A nanobody facing this target, a DUF5988 family protein from Nonomuraea, meets strands and loops where oily side chains mingle with charged ones. Burying the oily groups releases water, but any charge or backbone group buried with them needs a new hydrogen-bonding partner.

Target: MTVPSFNGSSSAVPPRSRREPVEVALEGGPADVPRTLHVMHDVVSAGKIKIPRNGGYEHFERVSVSVDSADPPIFRWTTRTKVAE

Starting nanobody: QVQLVESGGGLVQAGDSLRLSCAASGRSVNDYNIAWFRQAPGKEREFVAAILTRLGIMYYADSVRGRFTISKDNAKNTVNLRMNSLKSEDTAIYYCAATSPSSSYILRIEGLYDYWGQGTQVTVSS

Co-folded model of the target and the binder:
Amino acid sequence: MTVPSFNGSSSAVPPRSRREPVEVALEGGPADVPRTLHVMHDVVSAGKIKIPRNGGYEHFERVSVSVDSADPPIFRWTTRTKVAE
Amino acid sequence: QVQLVESGGGLVQAGDSLRLSCAASGRSVNDYNIAWFRQAPGKEREFVAAILTRLGIMYYADSVRGRFTISKDNAKNTVNLRMNSLKSEDTAIYYCAATSPSSSYILRIEGLYDYWGQGTQVTVSS
Repeated sequence: MTVPSFNGSSSAVPPRSRREPVEVALEGGPADVPRTLHVMHDVVSAGKIKIPRNGGYEHFERVSVSVDSADPPIFRWTTRTKVAE
Repeated sequence: QVQLVESGGGLVQAGDSLRLSCAASGRSVNDYNIAWFRQAPGKEREFVAAILTRLGIMYYADSVRGRFTISKDNAKNTVNLRMNSLKSEDTAIYYCAATSPSSSYILRIEGLYDYWGQGTQVTVSS
């Protein structure tokens, strides 16, 4: 339960944009959209994913986080937009 | 027009790791969404992994998820596929492919890709 505190070490925390990609789960939306993605950490922090599909984009938004777990963050389908840009 | 050349294939043993590279010339890798496909003898070509370079999104076929990692290297203008825990089932010719980043289609479908490399052979012996 108690998380050990990390001492202020001589190592700087790496820039978040250079960290390993994060596995996320997608809920909802069209069945042919992948259910698991890996995204750059900045994408997770932004809380929004758009997936190009059929002349538009499928939009997903991060659902609220719960307790610490090994489960991937979940992004839920919200809407589709048509426009290839 | 982008030209794609795969490299890094070879003969390895099950459990080994290998890194494939897809070198782009003529255009930046950031002008495209890029995927790896593979084809084993006597089988249909199948999707392996894709990177949506401008969106920072990567996704994988279920058979390789957790073992393979797709990434880009802007300095070398490459897209790479690191393959860990290789199995005999991974034996195939691996192709990289590119399509416009404004493509609005699901990137698992090989027919969406306009530019293809010639392939690199990966053979995993048990």

Structures and binding outcomes here all come from computer prediction, not from the lab. Numbering runs sequentially along each chain, without an antibody scheme. Every substitution is in the binder and is made on the template, the best design so far. The first template has no reliably predicted pose.

## Design 1

Suppose we swap in Met58Glu + Ser102Val. Would that be an upgrade for binding?

Prediction: No, a downgrade. The binder loop CDR2 gains a charge and CDR3 loses a hydroxyl. Neither version docks convincingly, so contacts cannot explain the result.

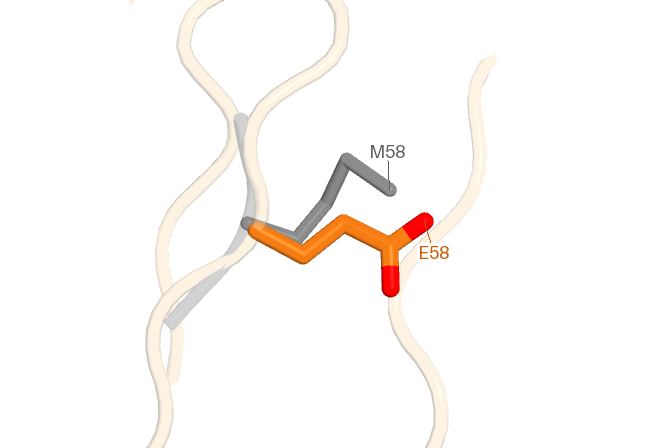
Met58Glu, with no target residue near enough to draw; close-ups show old side chains in gray, new ones in orange and target residues in blue. The close-ups each come from a single predicted structure, whose polar contacts are dashed; the text counts only contacts that most of the models share.

## Design 2

Could Leu52Ser + Arg108Asn weaken the interaction?

Prediction: Yes, it likely weakens it. Small polar groups replace a hydrophobic side chain in CDR2 and a charged one in CDR3. The pose stays uncertain, leaving the cause unclear.

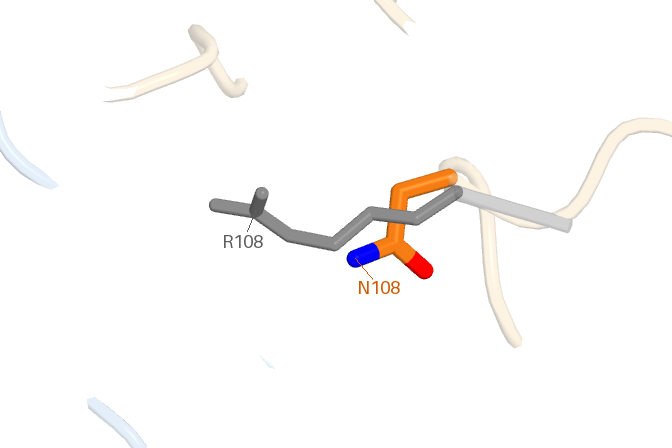
Arg108Asn, with no target residue within drawing range.

## Design 3

Does Tyr105His + Ile106Gln reduce the binder's affinity?

Prediction: No, it raises it, and this becomes the template. A credible pose emerges, with CDR3's His105 resting against the target's Asp32 and Arg53. It hydrogen bonds to the backbone of Asp32, and its own backbone pairs with that of the target's Pro52. A compact, polar ring plausibly suits these charged neighbors. Gln106 makes no lasting contact, but its contribution cannot be separated.

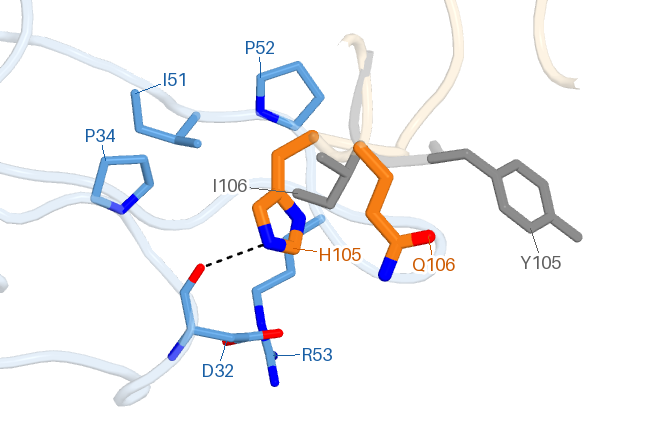
Tyr105His + Ile106Gln near the target's Asp32, Pro52 and Arg53.

## Design 4

How does Tyr59Arg stack up against the template on binding?

Prediction: Far behind it. In CDR2, Tyr59 lies on the target's Pro34 and Leu37, and with arginine the pose becomes unreliable. This nonpolar patch probably offers a charge nothing to replace the water it sheds.

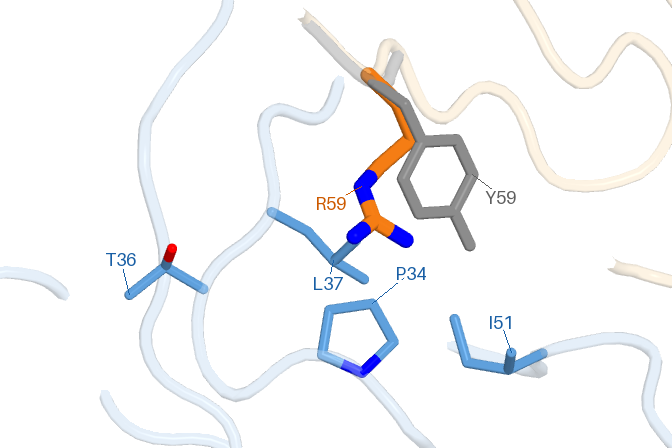
Tyr59Arg laid onto the template's pose beside the target's Pro34 and Leu37.

## Design 5

Suppose we introduce Ser102Gly + His105Phe in CDR3. Would binding improve?

Prediction: No, it declines. Position 102 only grazes the target's Pro52 either way. The pose shifts, and Phe105 settles on the target's Val33, Pro34 and Ile51 without histidine's hydrogen bonds. Their loss may outweigh the new packing, though glycine's flexibility could also cost something.

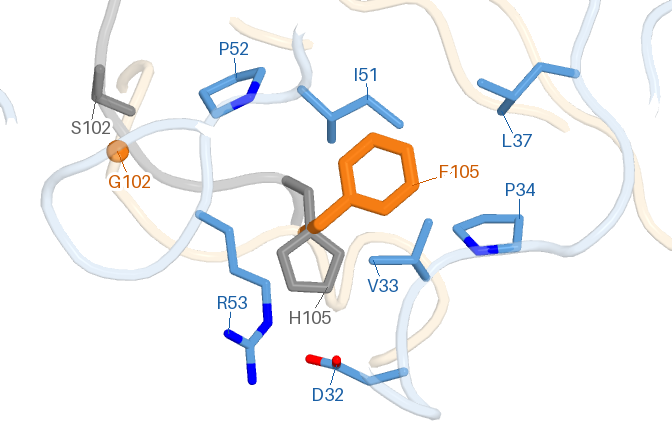
Ser102Gly + His105Phe near the target's Val33, Pro34, Ile51 and Pro52.

## Design 6

Could Leu55Trp + Met58Gln weaken the interaction?

Prediction: Yes, it likely weakens it greatly, and no dependable pose remains. In the template's CDR2, Leu55 leans on the target's Lys50 and Pro52. Met58 nestles among the target's Pro21, His38, Val39 and Met40, pairing backbones with His38. Either tryptophan's bulk or glutamine's polarity could spoil this fit.

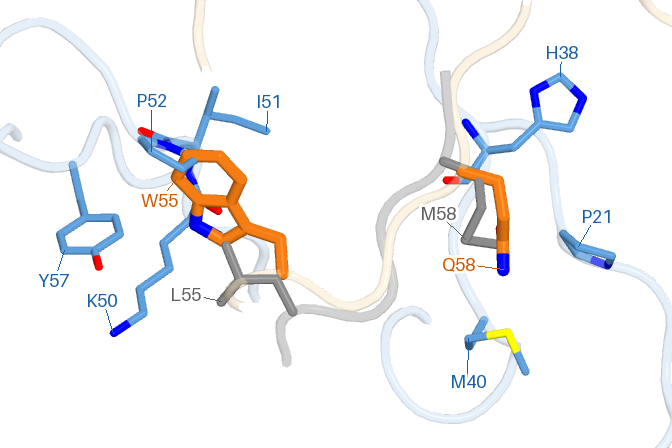
Leu55Trp + Met58Gln laid onto the template's pose near the target's His38, Met40, Lys50 and Pro52.

## Design 7

Does Ser103Gly reduce affinity?

Prediction: No, it leaves it about as is, and the template stands. CDR3's Ser103 touches the target's Gly55 and Gly56, whereas glycine forms backbone hydrogen bonds with the target's Arg53 and Asn54. The exchange appears roughly even.

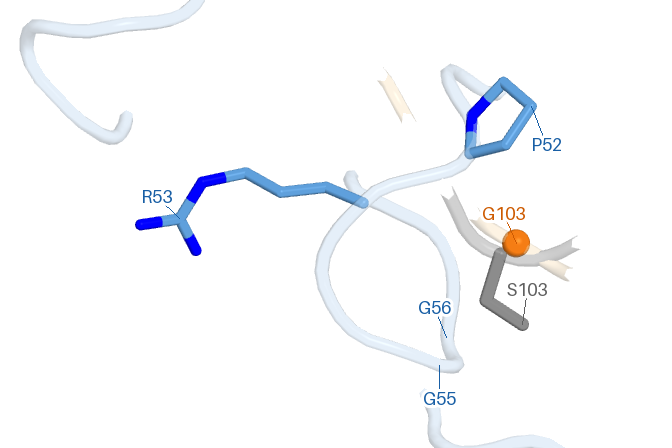
Ser103Gly beside the target's Arg53, Gly55 and Gly56.

## Design 8

How does Leu55Arg + Ser104Leu compare with the template on binding?

Prediction: Behind it, and the docking becomes uncertain. Arginine would put a positive charge where leucine meets the target's Lys50, a possible repulsion. CDR3's Ser104 only brushes the target's Pro52, but enlarging it may also matter.

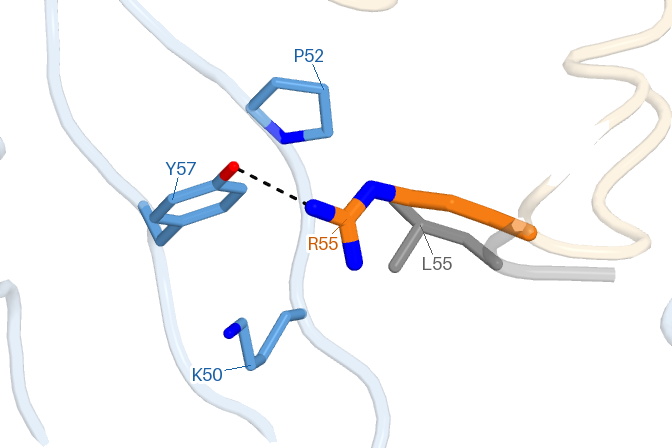
Leu55Arg near the target's Lys50, Pro52 and Tyr57.

## Design 9

Suppose we try Met58Trp + Tyr59Val. Would that be an upgrade?

Prediction: No, a large downgrade, with no trustworthy pose. Both replacements are hydrophobic, so shape is the likelier problem. Tryptophan may not fit where flexible methionine lies along the target's His38 to Met40, and valine may be too short to cover its Pro34 and Leu37.

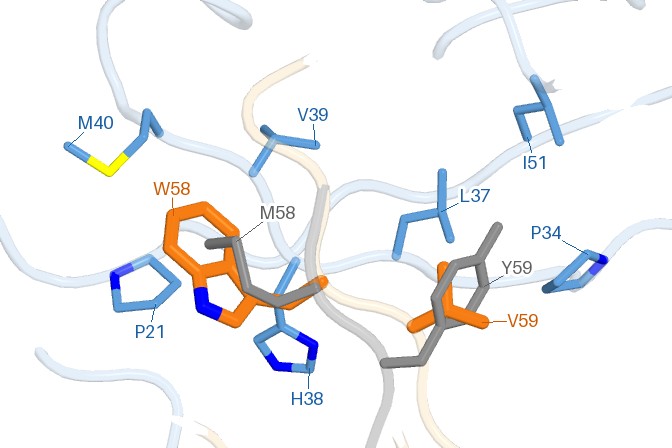
Met58Trp + Tyr59Val near the target's Pro34, Leu37, His38 and Met40.

## Design 10

Could Ser104Asp + His105Leu weaken the interaction?

Prediction: Unlikely; it should stay similar, so the template is unchanged. Asp104 only skims the target's Pro52, Arg53 and Asn54. Leu105 loses the hydrogen bond to the target's Asp32 but lies against its Val33, Pro34, Ile51 and Arg53. Unlike Phe105, it keeps the backbone bond to Pro52, which may matter more than the ring does.

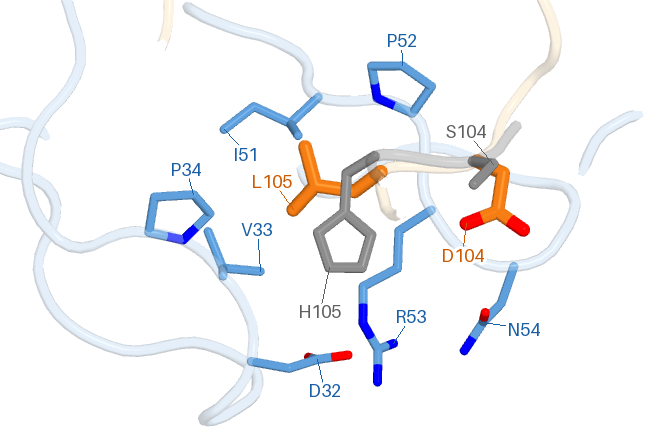
Ser104Asp + His105Leu near the target's Val33, Pro34, Pro52 and Arg53.

## Design 11

Does Ile57Leu reduce affinity?

Prediction: No, it raises it, giving a new template. In CDR2, isoleucine reaches only the target's Leu37, while leucine also reaches its Val39 and Ile51. Moving the branch one carbon outward seems to fit this hydrophobic strand surface better. The binder's His105 also gains a hydrogen bond to the target's Asn54.

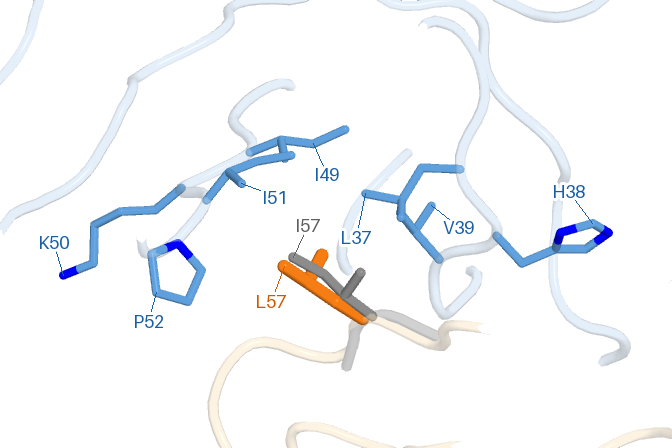
Ile57Leu against the target's Leu37, Val39 and Ile51.

## Design 12

How does Leu55Glu + Tyr59Trp stack up against the template?

Prediction: Behind it. Tyr59 now touches just the target's Leu37; tryptophan adds the target's Pro34 and Ile51 and a hydrogen bond to its Thr36 backbone. Glu55 keeps the target's Pro52 but loses Lys50, forming no salt bridge. Amid other rearrangements, His105 trades its bond to the target's Asn54 for one to Asp32. Leucine's lost packing may outweigh the gains, though neither substitution is tested alone.

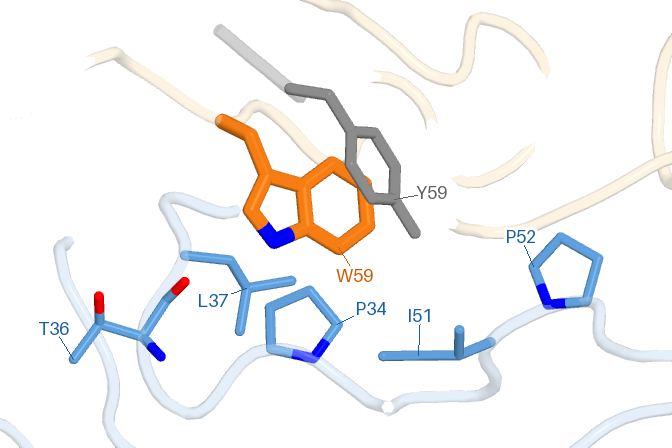
Tyr59Trp near the target's Pro34, Thr36, Leu37 and Ile51.

## Design 13

Suppose we swap in Ile51Leu. Would that be an upgrade?

Prediction: Yes, and it is carried forward. The binder's Ile51, in CDR2, has no persistent target contact, while leucine reaches the target's Met40. The gain plausibly comes from burying a little more nonpolar surface.

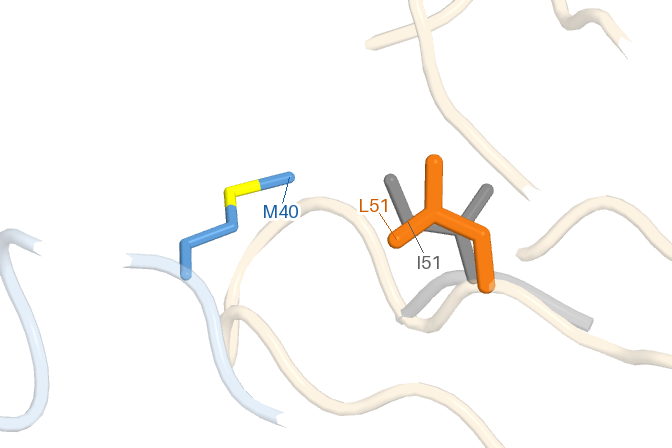
The binder's Ile51Leu beside the target's Met40.

## Design 14

Could Leu55Met + Gly56Asp weaken the interaction?

Prediction: Yes, probably by a lot, and the pose becomes unreliable. The binder's Gly56, in CDR2, pairs backbones with the target's Met40, and adding a side chain could crowd that approach or strain the loop. Methionine may also fit the target's Lys50 and Pro52 less well than leucine.

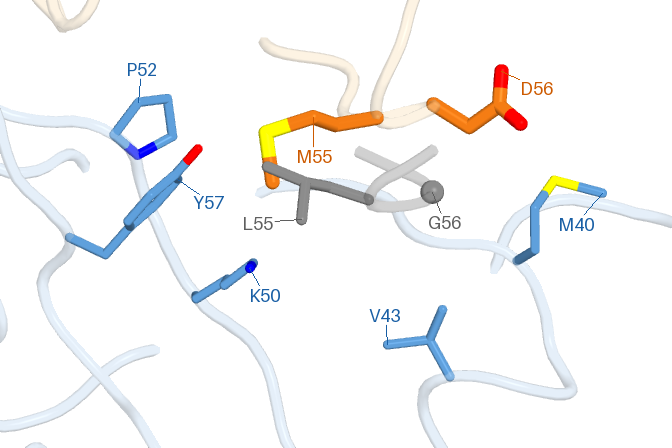
Leu55Met + Gly56Asp near the target's Met40, Val43, Lys50 and Pro52.

## Design 15

Does Thr99Val + Leu112Val reduce affinity?

Prediction: No, it raises it, and both join the template. Neither CDR3 position holds a target contact before or after. Yet the binder's Ser103 gains hydrogen bonds to the backbone of the target's Gly55 and Gly56, while His105 leaves the target's Arg53. The valines may act indirectly by shaping the loop.

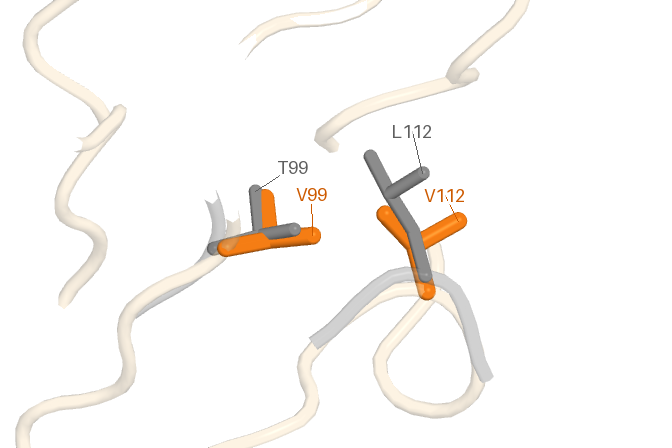
Thr99Val + Leu112Val, with no target residue close enough to show.

## Design 16

How does Leu52Phe compare with the template on binding?

Prediction: Far behind it. Both side chains, in CDR2, sit against the target's Pro52. The binder's His105 picks up the target's Pro52 and Tyr57, but Ser103 loses hydrogen bonds to the target's Arg53 and Gly55. The larger ring probably nudges CDR3 out of place.

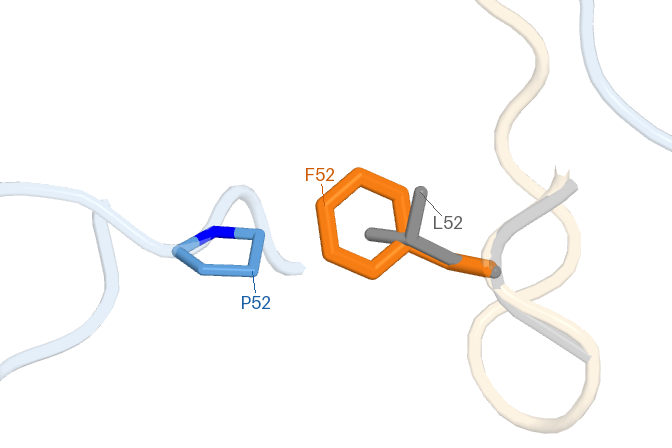
Leu52Phe against the target's Pro52.

## Design 17

Suppose we make Tyr59Glu + Ser102Thr. Would binding improve?

Prediction: No, it falls sharply, and the docking is no longer credible. Ser102 has only a glancing contact with the target's Pro52, whereas Tyr59 covers its Leu37. Given the arginine result, charge at 59 is the likelier cause, though threonine may contribute.

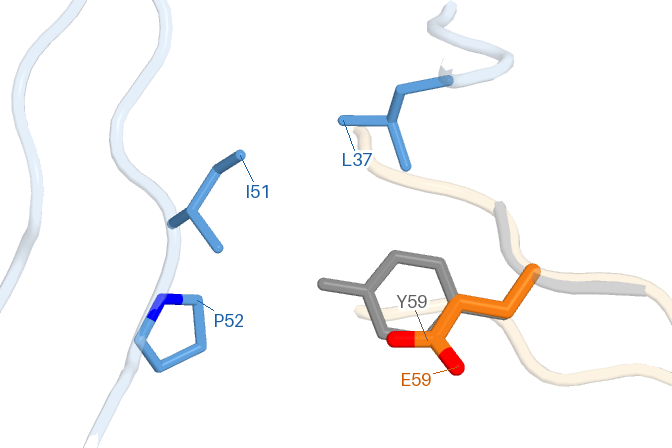
Tyr59Glu laid onto the template's pose near the target's Leu37 and Ile51.

## Design 18

Could Tyr59Phe + Arg108Pro weaken the interaction?

Prediction: Unlikely; it should strengthen it, and both are kept. Without the hydroxyl, Phe59 extends from the target's Leu37 to its Pro34 and Ile51. Position 108 stays out of steady contact, though proline may stiffen CDR3, so neither earns sole credit.

The pose shifts: the binder's Leu57 exchanges the target's Ile51 for Ile49, and His105 gains backbone bonds to the target's Arg53 and Asn54. The binder's Leu51 and Leu55 lose the target's Met40 and Pro52, respectively.

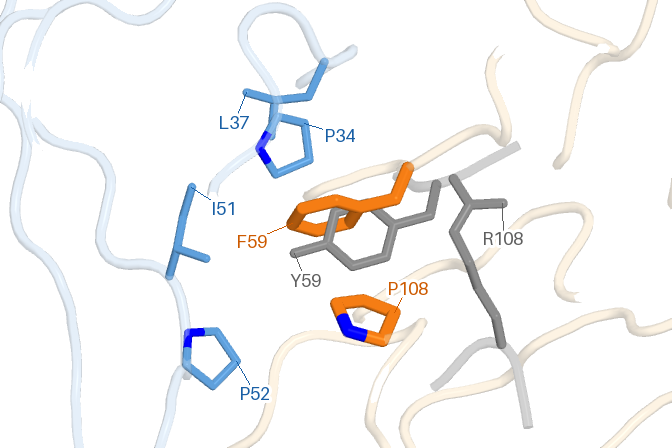
Tyr59Phe + Arg108Pro near the target's Pro34, Leu37 and Ile51.

## What the target wants

Design 18 is the best overall, with a confidently modelled interface and far better predicted binding than the start. It carries Ile51Leu + Ile57Leu + Tyr59Phe + Thr99Val + Tyr105His + Ile106Gln + Arg108Pro + Leu112Val.

Final nanobody: QVQLVESGGGLVQAGDSLRLSCAASGRSVNDYNIAWFRQAPGKEREFVAALLTRLGLMFYADSVRGRFTISKDNAKNTVNLRMNSLKSEDTAIYYCAAVSPSSSHQLPIEGVYDYWGQGTQVTVSS

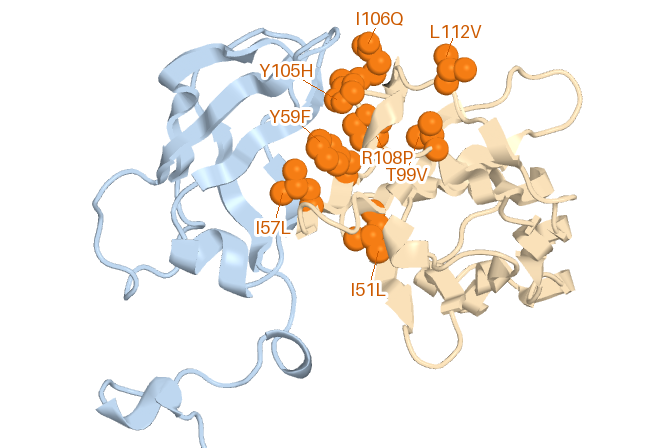
The final complex, with the target pale blue, the binder pale orange and substituted side chains as orange spheres.

The predictions favor a closely fitted, hydrophobic CDR2. It places Leu57 on the target's Leu37, Val39 and Ile49, and an uncharged ring, Phe59, on its Pro34, Leu37 and Ile51. The binder's Gly56 and flexible Met58 pair backbones with the target's Met40 and His38, and framework Tyr60 also rests on His38. Medium-sized leucines at binder positions 52 and 55 meet the target's Pro52 and Lys50.

In CDR3, they favor backbone hydrogen bonds along the target's Pro52 to Gly55, finally supplied by His105, Gln106 and Leu107. His105 also lies against the target's Tyr57 and Val83, and Leu107 against its Asp32 and Arg53.

The clearest things to avoid are charge at binder position 59 and an aromatic ring at 52. Replacing the binder's Leu55, Gly56 or Met58 also lowers predicted binding every time, though always alongside another substitution.